# Design review: a minibinder for a Myxococcota thioesterase superfamily protein

The starting design is a 76-residue minibinder that sets its strands and loops against the β-sheet of its target, a thioesterase superfamily protein from Myxococcota. All structures and binding effects described here are computed, and none is measured.

Target sequence: MSPSFPVRIELPITWGQMDAFGHVNNTVYFRMFEEARIQLFREVGIATRTPNGGFSAILAATQCQFRRPMEYPDTARVETGVSRIGSSSFTLLYRVHSEAQAQLAAEGDSVVVWYDYAAAKSAPLPDPLRQQLERLQVS

Starting binder: MKKFERARLVADNGAFKVYFLKTKGDNDYFILQVDDDYFLLRKNAKKGKKDFLYEAIEFSAIQFVDSWEEAEELIS

This is the structural model for those sequences.
């Protein structure tokens, strides 16, 4: 049985996302992860439009396993959820499904760090945020 | 004494630190440290593609580890 992901979005594949070889460029998959991550941030109350000051999340590392190339036209169904919660960080898992192919196209993960912009340092996850992240764990 | 005799700090921005550990086979190995949390990172050493979207490095694997010693054991 496949894992259950609590956050889902759909993203249209646009013609311009294909490279000269006729496939969605690998960099686009990281942008798909980003869109799903931003949706998760909205659901847990992490500010998504606070460019400076206060606290927010930053990306420390990410990786992607490319399973099948995608092409225009298509729709990407992107799933994400929390797989680990640390002191100042959490890990997100991702899956990208091709609707046109009915297949998994990509999967990966990211390490996200809670950051104090004023102090320019990582900071412990606040308890309310930790509780929200726990609700959105992959099951 | 010494933790990672050959480890080299390659990034430190206040949010996290990254250390290069070694190349083994076709892969480079790093540790990402966020406070007391450690992650073993693997990247293909032979890579010619250049992306300028993020400073965050495209990796082929990320693995949470309990300690520096665990990271060394996994890649020894």
């Amino acid at each position: 049985m496949s894992p259950s992901f609590p956050v889902r979005i759909e993203l249209p594949i646009t013609w311009g996302q294909m490279d000269a070889f006729g496939h969605v460029n690998n960099t686009v998959y990281f942008r798909m992860f980003e869109e799903a991550r931003i949706q998760l941030f909205r659901e847990v109350g992490i500010a998504t439009r606070t460019p400076n000051g206060g606290f927010s999340a930053i990306l420390a590392a990410t990786q992607c396993q490319f399973r099948r190339p995608m092409e225009y036209p298509d729709t990407a169904r992107v799933e994400t959820g929390v797989s680990r919660i640390g002191s100042s960080s959490f890990t997100l898992l991702y899956r990208v499904h091709s609707e046109a192919q009915a297949q998994l196209a990509a999967e990966g993960d990211s390490v996200v760090v809670w950051y104090d912009y004023a102090a320019a340092k990582s900071a412990p996850l606040p308890d309310p945020l930790r509780q929200q992240l726990e609700r959105l764990q992959v099951s | 004494m010494k933790k990672f005799e050959r480890a080299r700090l390659v990034a430190d921005n206040g949010a996290f630190k990254v250390y290069f550990l070694k190349t083994k086979g076709d892969n480079d190995y790093f540790i990402l440290q966020v406070d007391d949390d450690y992650f073993l990172l693997r990247k293909n050493a032979k890579k010619g593609k250049k992306d300028f979207l993020y400073e965050a490095i495209e990796f082929s694997a990320i693995q949470f580890v309990d300690s520096w010693e665990e990271a060394e054991e996994l890649i020894s």

The binder's fifth strand runs beside target residues Ala61 to Gln65, forming backbone hydrogen bonds. Binder Ala15, Phe16, Leu32, Val34 and Phe39 cover a largely nonpolar patch that includes target Ile58, Ala60, Val111, Val113 and Tyr115. Nearby, binder Asp35 and Asp37 supply polar contacts.

Each round modifies the current lead, initially this design, and is judged against it. Substitutions always refer to the binder and are carried forward only where stated.

## Round 1: Ala15Ser

Binder Ala15, in a loop, rests against target Ile58 and Tyr115. With serine there, predicted binding is greatly reduced, and the model finds no reliable placement for the binder. Serine is scarcely larger, so the likely cost is a polar hydroxyl in a nonpolar setting.

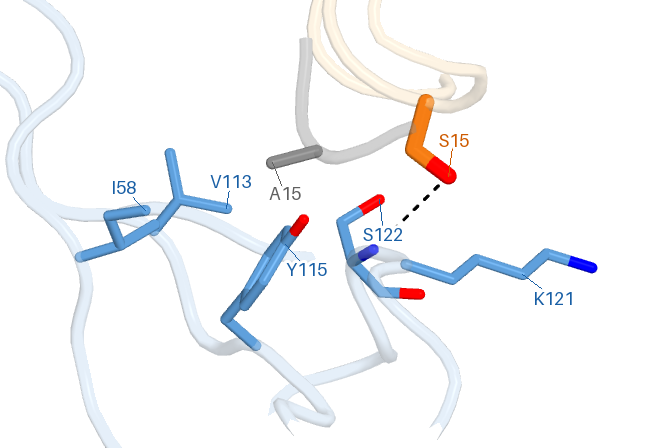
Ala15Ser near target Ile58 and Tyr115, with the old side chain gray, the new one orange and target residues blue. Only one of the repeated predictions is pictured each time, with dashes for its possible hydrogen bonds; the text follows the consensus of the predictions, so the two can differ.

## Round 2: Leu53Met

Methionine replaces binder Leu53, a loop residue touching Thr27 on a target helix. Predicted binding is essentially unchanged. Met53 makes no lasting contact with the target, suggesting that the original one contributes little.

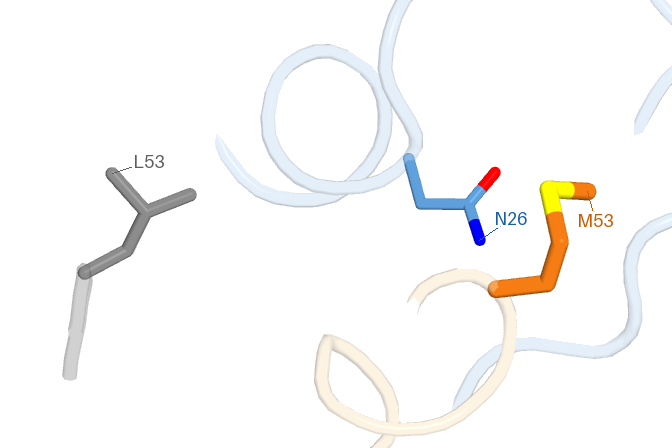
Leu53Met near target Asn26, with the old binder laid onto the new pose.

## Round 3: Glu58Leu

Binder Glu58, on the fifth strand, lies against Phe30 of the target helix. Substituting leucine makes the modelled interface deteriorate. Leu58 fails to engage the target, and neighboring binder Phe59 loses its contact with target Ala61 and its backbone bond to target Thr62. Leucine might seem a natural partner for an aromatic ring, but here it appears to unsettle the strand pairing.

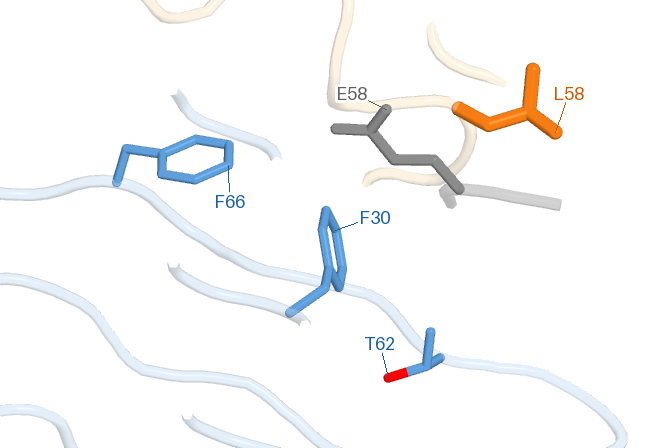
Glu58Leu with target Phe30, Thr62 and Phe66.

## Round 4: Gly14His/Phe16Met/Tyr54His

All three positions lie in binder loops. Gly14 forms a backbone hydrogen bond with target Ser122, Phe16 covers target Ile58 and Ala60, and Tyr54 has no consistent partner.

The combination brings a predicted loss. His14 keeps the backbone bond and reaches target Lys121, Met16 retains phenylalanine's partners, and His54 stays unengaged. Binder Ala15 trades target Ile58 for Ser122, while binder Asp35 loses its bond to target Ser122 and Asp37 gains one to target Ser89. This rearrangement may be costly, but no single substitution can be blamed.

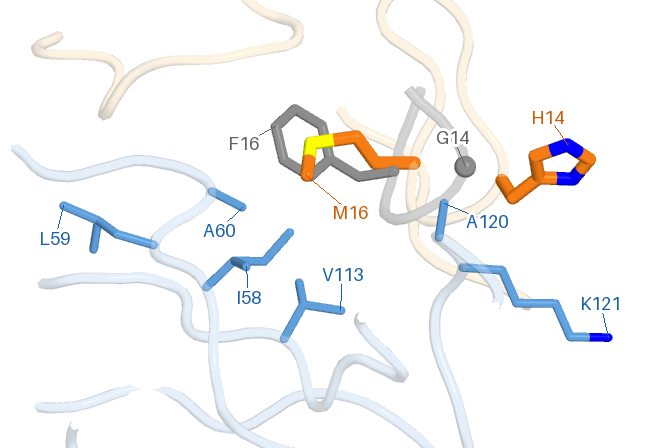
Gly14His/Phe16Met with target Ile58, Ala60 and Lys121.

## Round 5: Asp35Ser/Phe59Tyr/Ile62Leu

Binder Asp35 hydrogen-bonds from a loop to target Ser88 and Ser122. On the fifth strand, Phe59 contacts target Ala61 and pairs with the backbone of target Thr62, while Ile62 spans target Ala61 to Gln63.

Predicted binding is sharply reduced. The binder shifts: Ser35 only grazes target Ser87 and Ser88, Tyr59 skims target Gln63 and Gln65, and Leu62 moves to target Asp109, Ser110 and Val111. Binder Asp37 gains contacts with target Gly86 and Ser89, but contacts with target Ile58 and Phe30 disappear. Losing hydrogen bonds at both ends of the interface plausibly explains the result.

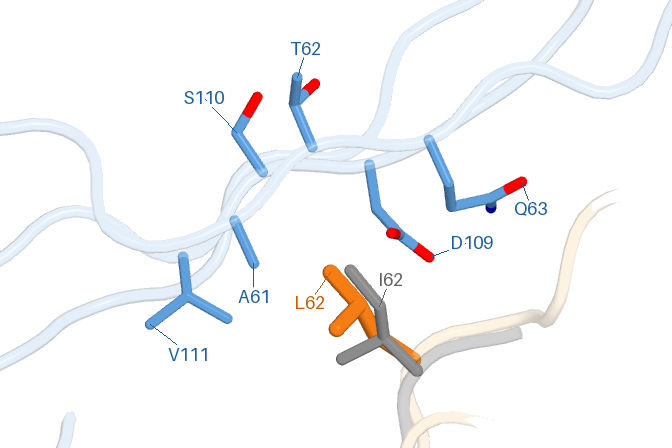
Ile62Leu with target Ala61 to Gln63 and Asp109 to Val111.

## Round 6: Val34Tyr/Asp35Leu/Ile62Leu

Binder Val34, on the third strand, sits against target Ser88, Ser89 and Val113. It changes along with Asp35, the partner of target Ser88 and Ser122, and Ile62, beside target Ala61 to Gln63. The predicted loss is large, leaving no dependable model of the complex. Tyrosine may crowd valine's space, and leucine cannot make aspartate's side-chain hydrogen bonds, though these effects are not separated.

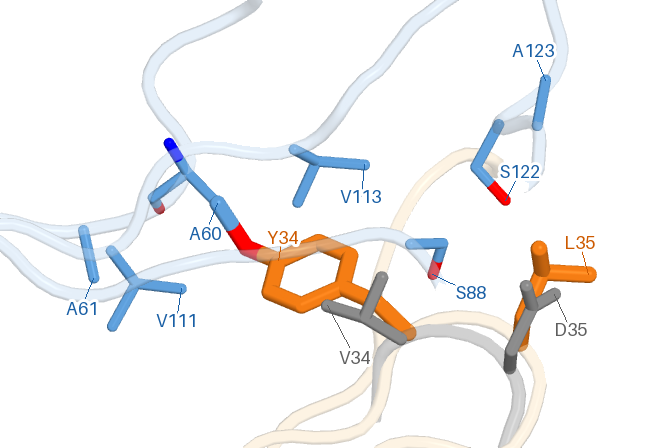
Val34Tyr/Asp35Leu near target Ser88, Val113 and Ser122.

## Round 7: Ala15Gln

Glutamine takes the place of binder Ala15, next to target Ile58 and Tyr115. Predicted binding is severely reduced, and the binder's position becomes uncertain. Since both a short and a long polar side chain fare badly, this site probably favors a nonpolar one.

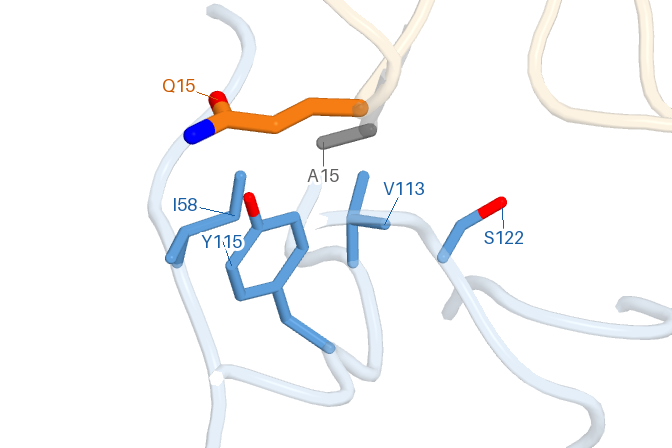
Ala15Gln beside target Ile58, Val113 and Tyr115.

## Round 8: Asn13Trp/Ala56Tyr/Ile62Tyr

In the binder's loops, Asn13 brushes target Tyr115 and Ala120, and Ala56 has no regular contact. Strand residue Ile62 lies along target Ala61 to Gln63. With all three made aromatic, the modelled interface deteriorates drastically and no trustworthy arrangement emerges. Added bulk may keep the sheets apart, but the responsible ring is unknown.

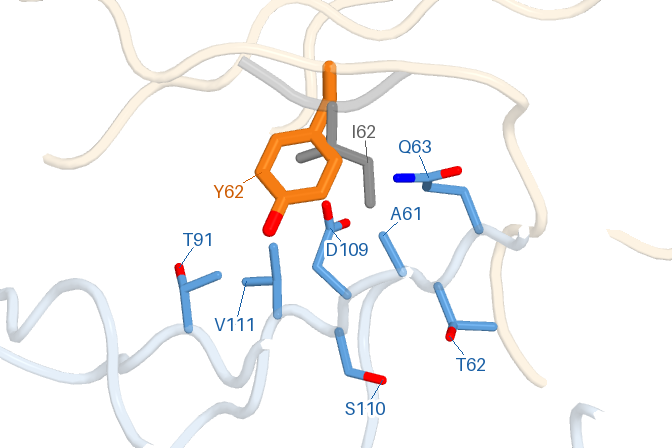
Ile62Tyr among target Ala61, Gln63, Thr91 and Val111.

## Round 9: Phe64Leu

Binder Phe64, on the fifth strand, leans against target Arg84. Leucine leaves predicted binding about the same. It makes only glancing contact with the arginine, and binder Val34 loses touch with target Ser89. Aromatic rings often stack well with arginine, but this one appears dispensable.

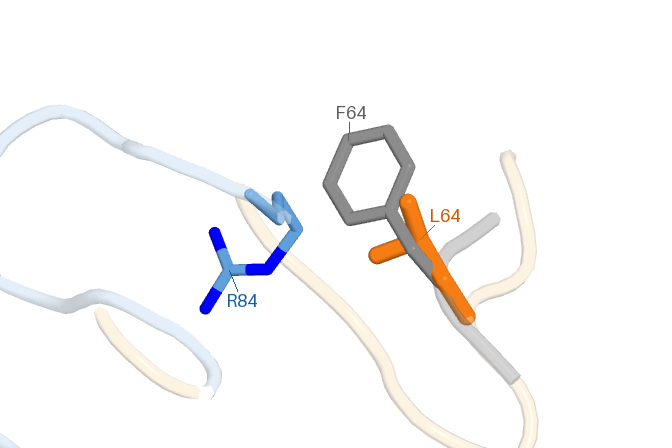
Phe64Leu beside target Arg84.

## Round 10: Val34Phe/Glu58Gln/Phe59Lys

Binder Val34 contacts target Ser88, Ser89 and Val113. Binder Glu58 meets target Phe30, and Phe59 engages target Ala61 and Thr62. Changing them together gives a heavy predicted loss, with no credible bound structure. As in round 6, a ring at position 34 may be too large, although removing a negative charge and adding a positive one on the pairing strand could matter as much.

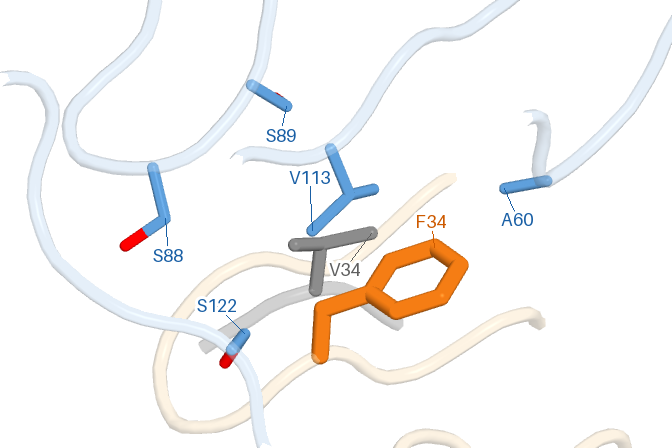
Val34Phe near target Ser88, Ser89 and Val113.

## Round 11: Ala61Gln

The binder's own Ala61, on the fifth strand, makes faint contact with target Gln63. Predicted binding holds level when it becomes glutamine. The longer side chain touches Gln63 just as lightly, so it probably points away from the close-fitting interface.

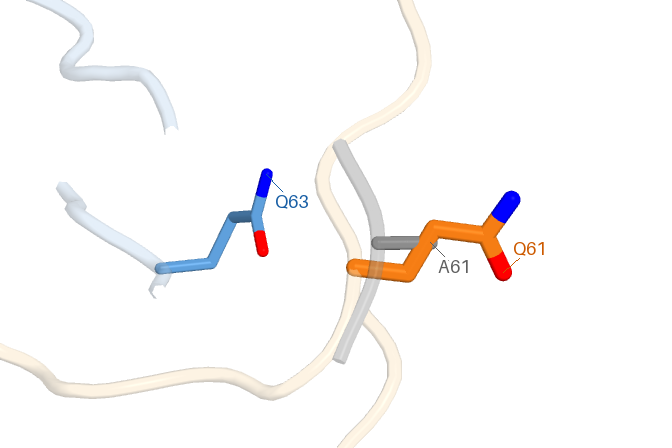
Ala61Gln beside target Gln63.

## Round 12: Ile57Asn

Binder Ile57, in the loop entering the fifth strand, just reaches target Thr62. With asparagine, predicted binding is improved, and this variant becomes the current lead.

Asn57 forms a backbone-to-backbone hydrogen bond with target Thr62. Asparagine accepts backbone angles that β-branched isoleucine disfavors, which may let the loop extend the strand pairing. The gain comes even though binder Ala15 and Phe16 lose contact with target Ile58.

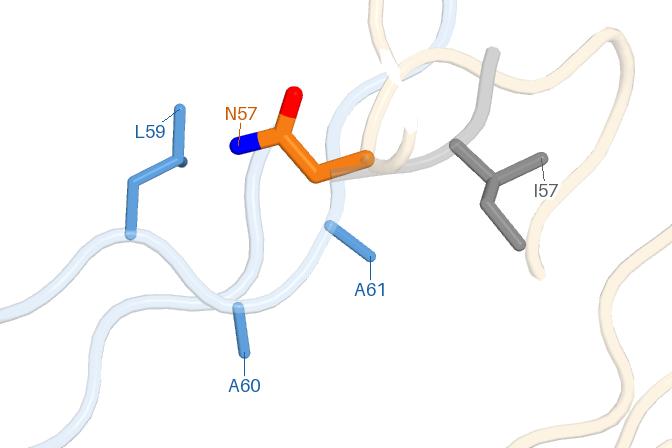
Ile57Asn near target Leu59, Ala60 and Ala61.

## Round 13: Asp37Glu/Ser60Asp/Ala61Ser

Binder Asp37, on the fourth strand, forms a salt bridge with target Arg84. On the fifth, Ser60 makes a backbone hydrogen bond to target Gln65, and Ala61 grazes target Gln63. The modelled interface improves, and all three substitutions join Asn57 in the current lead.

Glu37 keeps the salt bridge and adds hydrogen bonds to target Ser89 and the backbone of target Ser87. Asp60 and Ser61 preserve their predecessors' contacts. Glutamate's longer reach is a plausible explanation, but it is not tested alone.

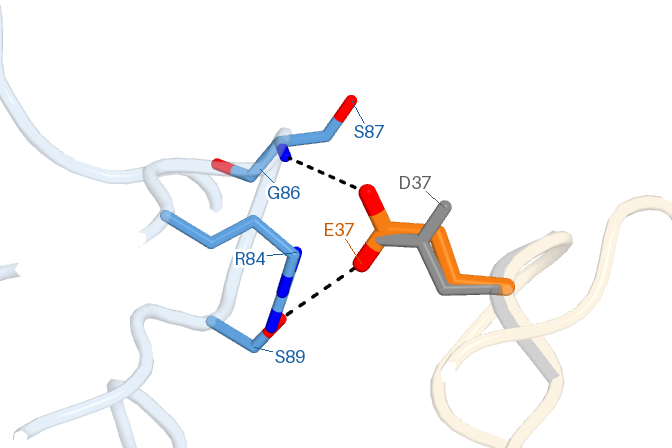
Asp37Glu with target Arg84, Gly86, Ser87 and Ser89.

## Round 14: Asp28Leu/Asn57Lys/Phe59Pro

Binder Asp28, on the third strand, has no persistent target partner. Binder Asn57 and Phe59 both bond to the backbone of target Thr62, and Phe59 also contacts target Ala61. Predicted binding is strongly reduced, and the complex cannot be modelled with confidence. Proline lacks a backbone NH and could interrupt the pairing, though the other substitutions may contribute.

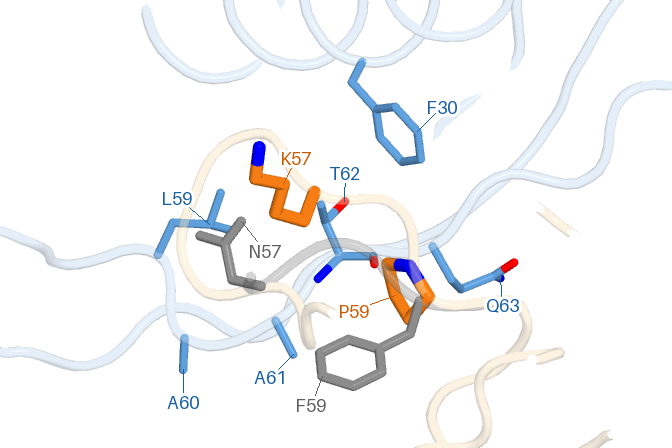
Asn57Lys/Phe59Pro near target Ala61 and Thr62, with the variant laid onto the earlier design's pose.

## Round 15: Asn57Lys/Phe59Pro/Phe64Tyr

The two binder residues paired with target Thr62 change again, now alongside Phe64, which lies against target Arg84. Predicted binding is roughly unchanged.

Lys57 keeps the backbone bond, so that bond does not require asparagine. Pro59 loses its own and only skims target Ala61 to Gln63. Tyr64 stays against target Arg84, and binder Glu37 adds a contact with target Gly86. Several of the current lead's contacts vanish: binder Tyr54 with target Phe30, and binder Glu58 with target Thr62 and, by salt bridge, Arg31. The contacts do not explain why these losses are tolerated.

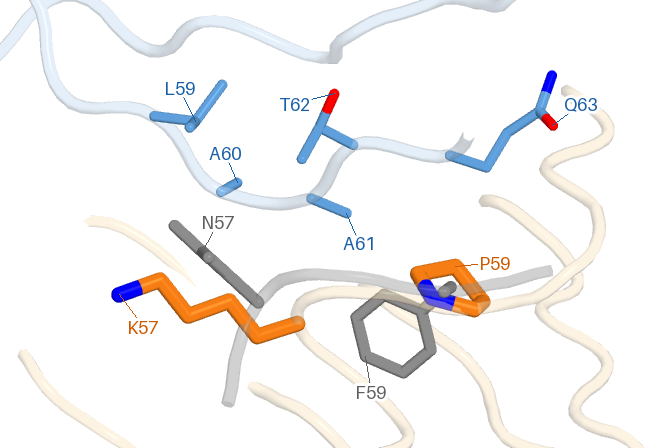
Asn57Lys/Phe59Pro with target Ala61, Thr62 and Gln63.

## Round 16: Phe59Pro

Proline alone replaces binder Phe59, the partner of target Ala61 and Thr62. A large predicted loss follows, with no well-defined binding mode. Removing the ring and backbone NH is the likely cause, although round 15 shows that accompanying substitutions can offset the damage.

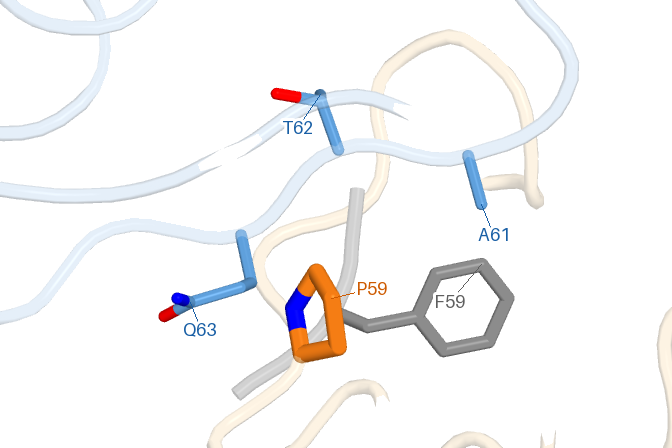
Phe59Pro near target Ala61 to Gln63, with the variant laid onto the earlier design's pose.

## Round 17: Asp28Leu/Phe59Pro/Phe64Tyr

This round changes the binder's unengaged Asp28, Phe59 beside target Ala61 and Thr62, and Phe64 against target Arg84. Predicted binding is reduced.

Leu28 stays clear of the target, Pro59 touches its strand only lightly, and Tyr64 still meets Arg84. The contacts gained and lost elsewhere match round 15, so they cannot explain the different outcome. Both proline variants that retain a defined placement carry Tyr64, hinting that it cushions the disruption.

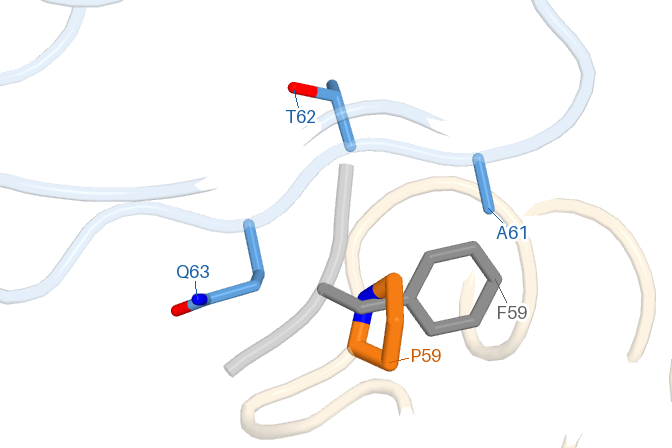
Phe59Pro with target Ala61, Thr62 and Gln63.

## Round 18: Phe64Tyr

Tyrosine alone replaces binder Phe64, next to target Arg84. There is no appreciable change in predicted binding. The ring keeps the same partner, and its hydroxyl appears to add nothing while Phe59 is intact.

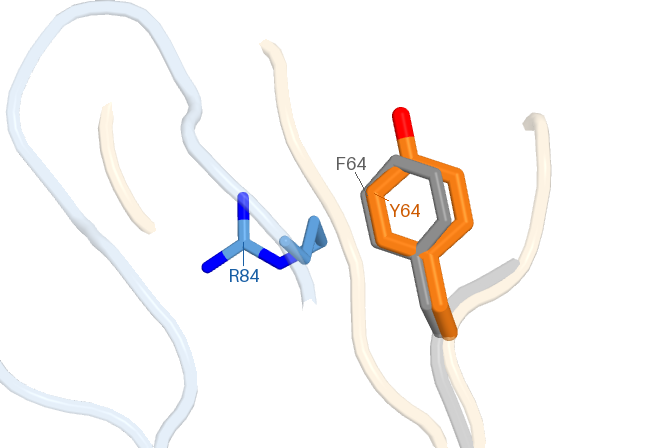
Phe64Tyr beside target Arg84.

## The final design

The best design is the round 13 lead, carrying Asp37Glu/Ile57Asn/Ser60Asp/Ala61Ser. Its predicted binding is greatly improved over the start, and its interface is modelled with confidence.

Final binder: MKKFERARLVADNGAFKVYFLKTKGDNDYFILQVDDEYFLLRKNAKKGKKDFLYEANEFDSIQFVDSWEEAEELIS

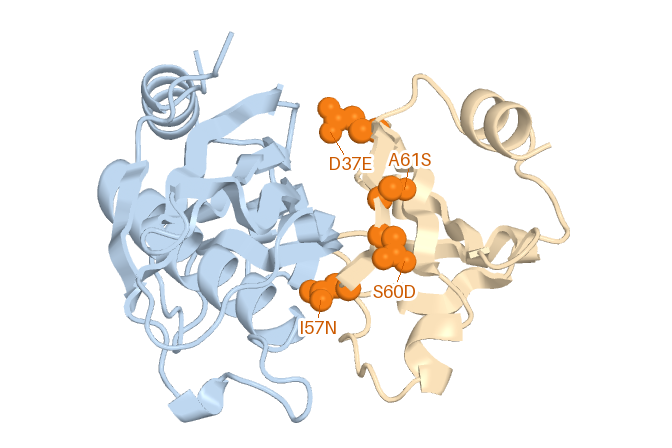
The final complex, with the target pale blue, the binder pale orange and side chains that differ from the start as orange spheres.

## What this target wants from a binder

The predictions favor backbone pairing with target Thr62, through binder Phe59 and an adaptable residue such as asparagine at position 57. They also favor glutamate at binder position 58, which in the final design touches target Phe30 and forms a salt bridge with target Arg31.

The nonpolar face suits binder Ala15 against target Tyr115, with Phe16, Leu32, Val34 and Phe39 covering target Ala60, Val111 and Val113, and Ile62 along target Ala61 to Gln63. Around target Arg84 and the nearby serines, the preferred design places two acidic side chains, Asp35 and Glu37. Binder positions 53, 61 and 64 tolerate the alternatives tried.

The predictions argue against polar residues at binder position 15, leucine at 58 and, in most backgrounds, proline at 59. Aromatic bulk at 34 or 62 and removal of Asp35 also look unfavorable, though that evidence comes only from combined substitutions.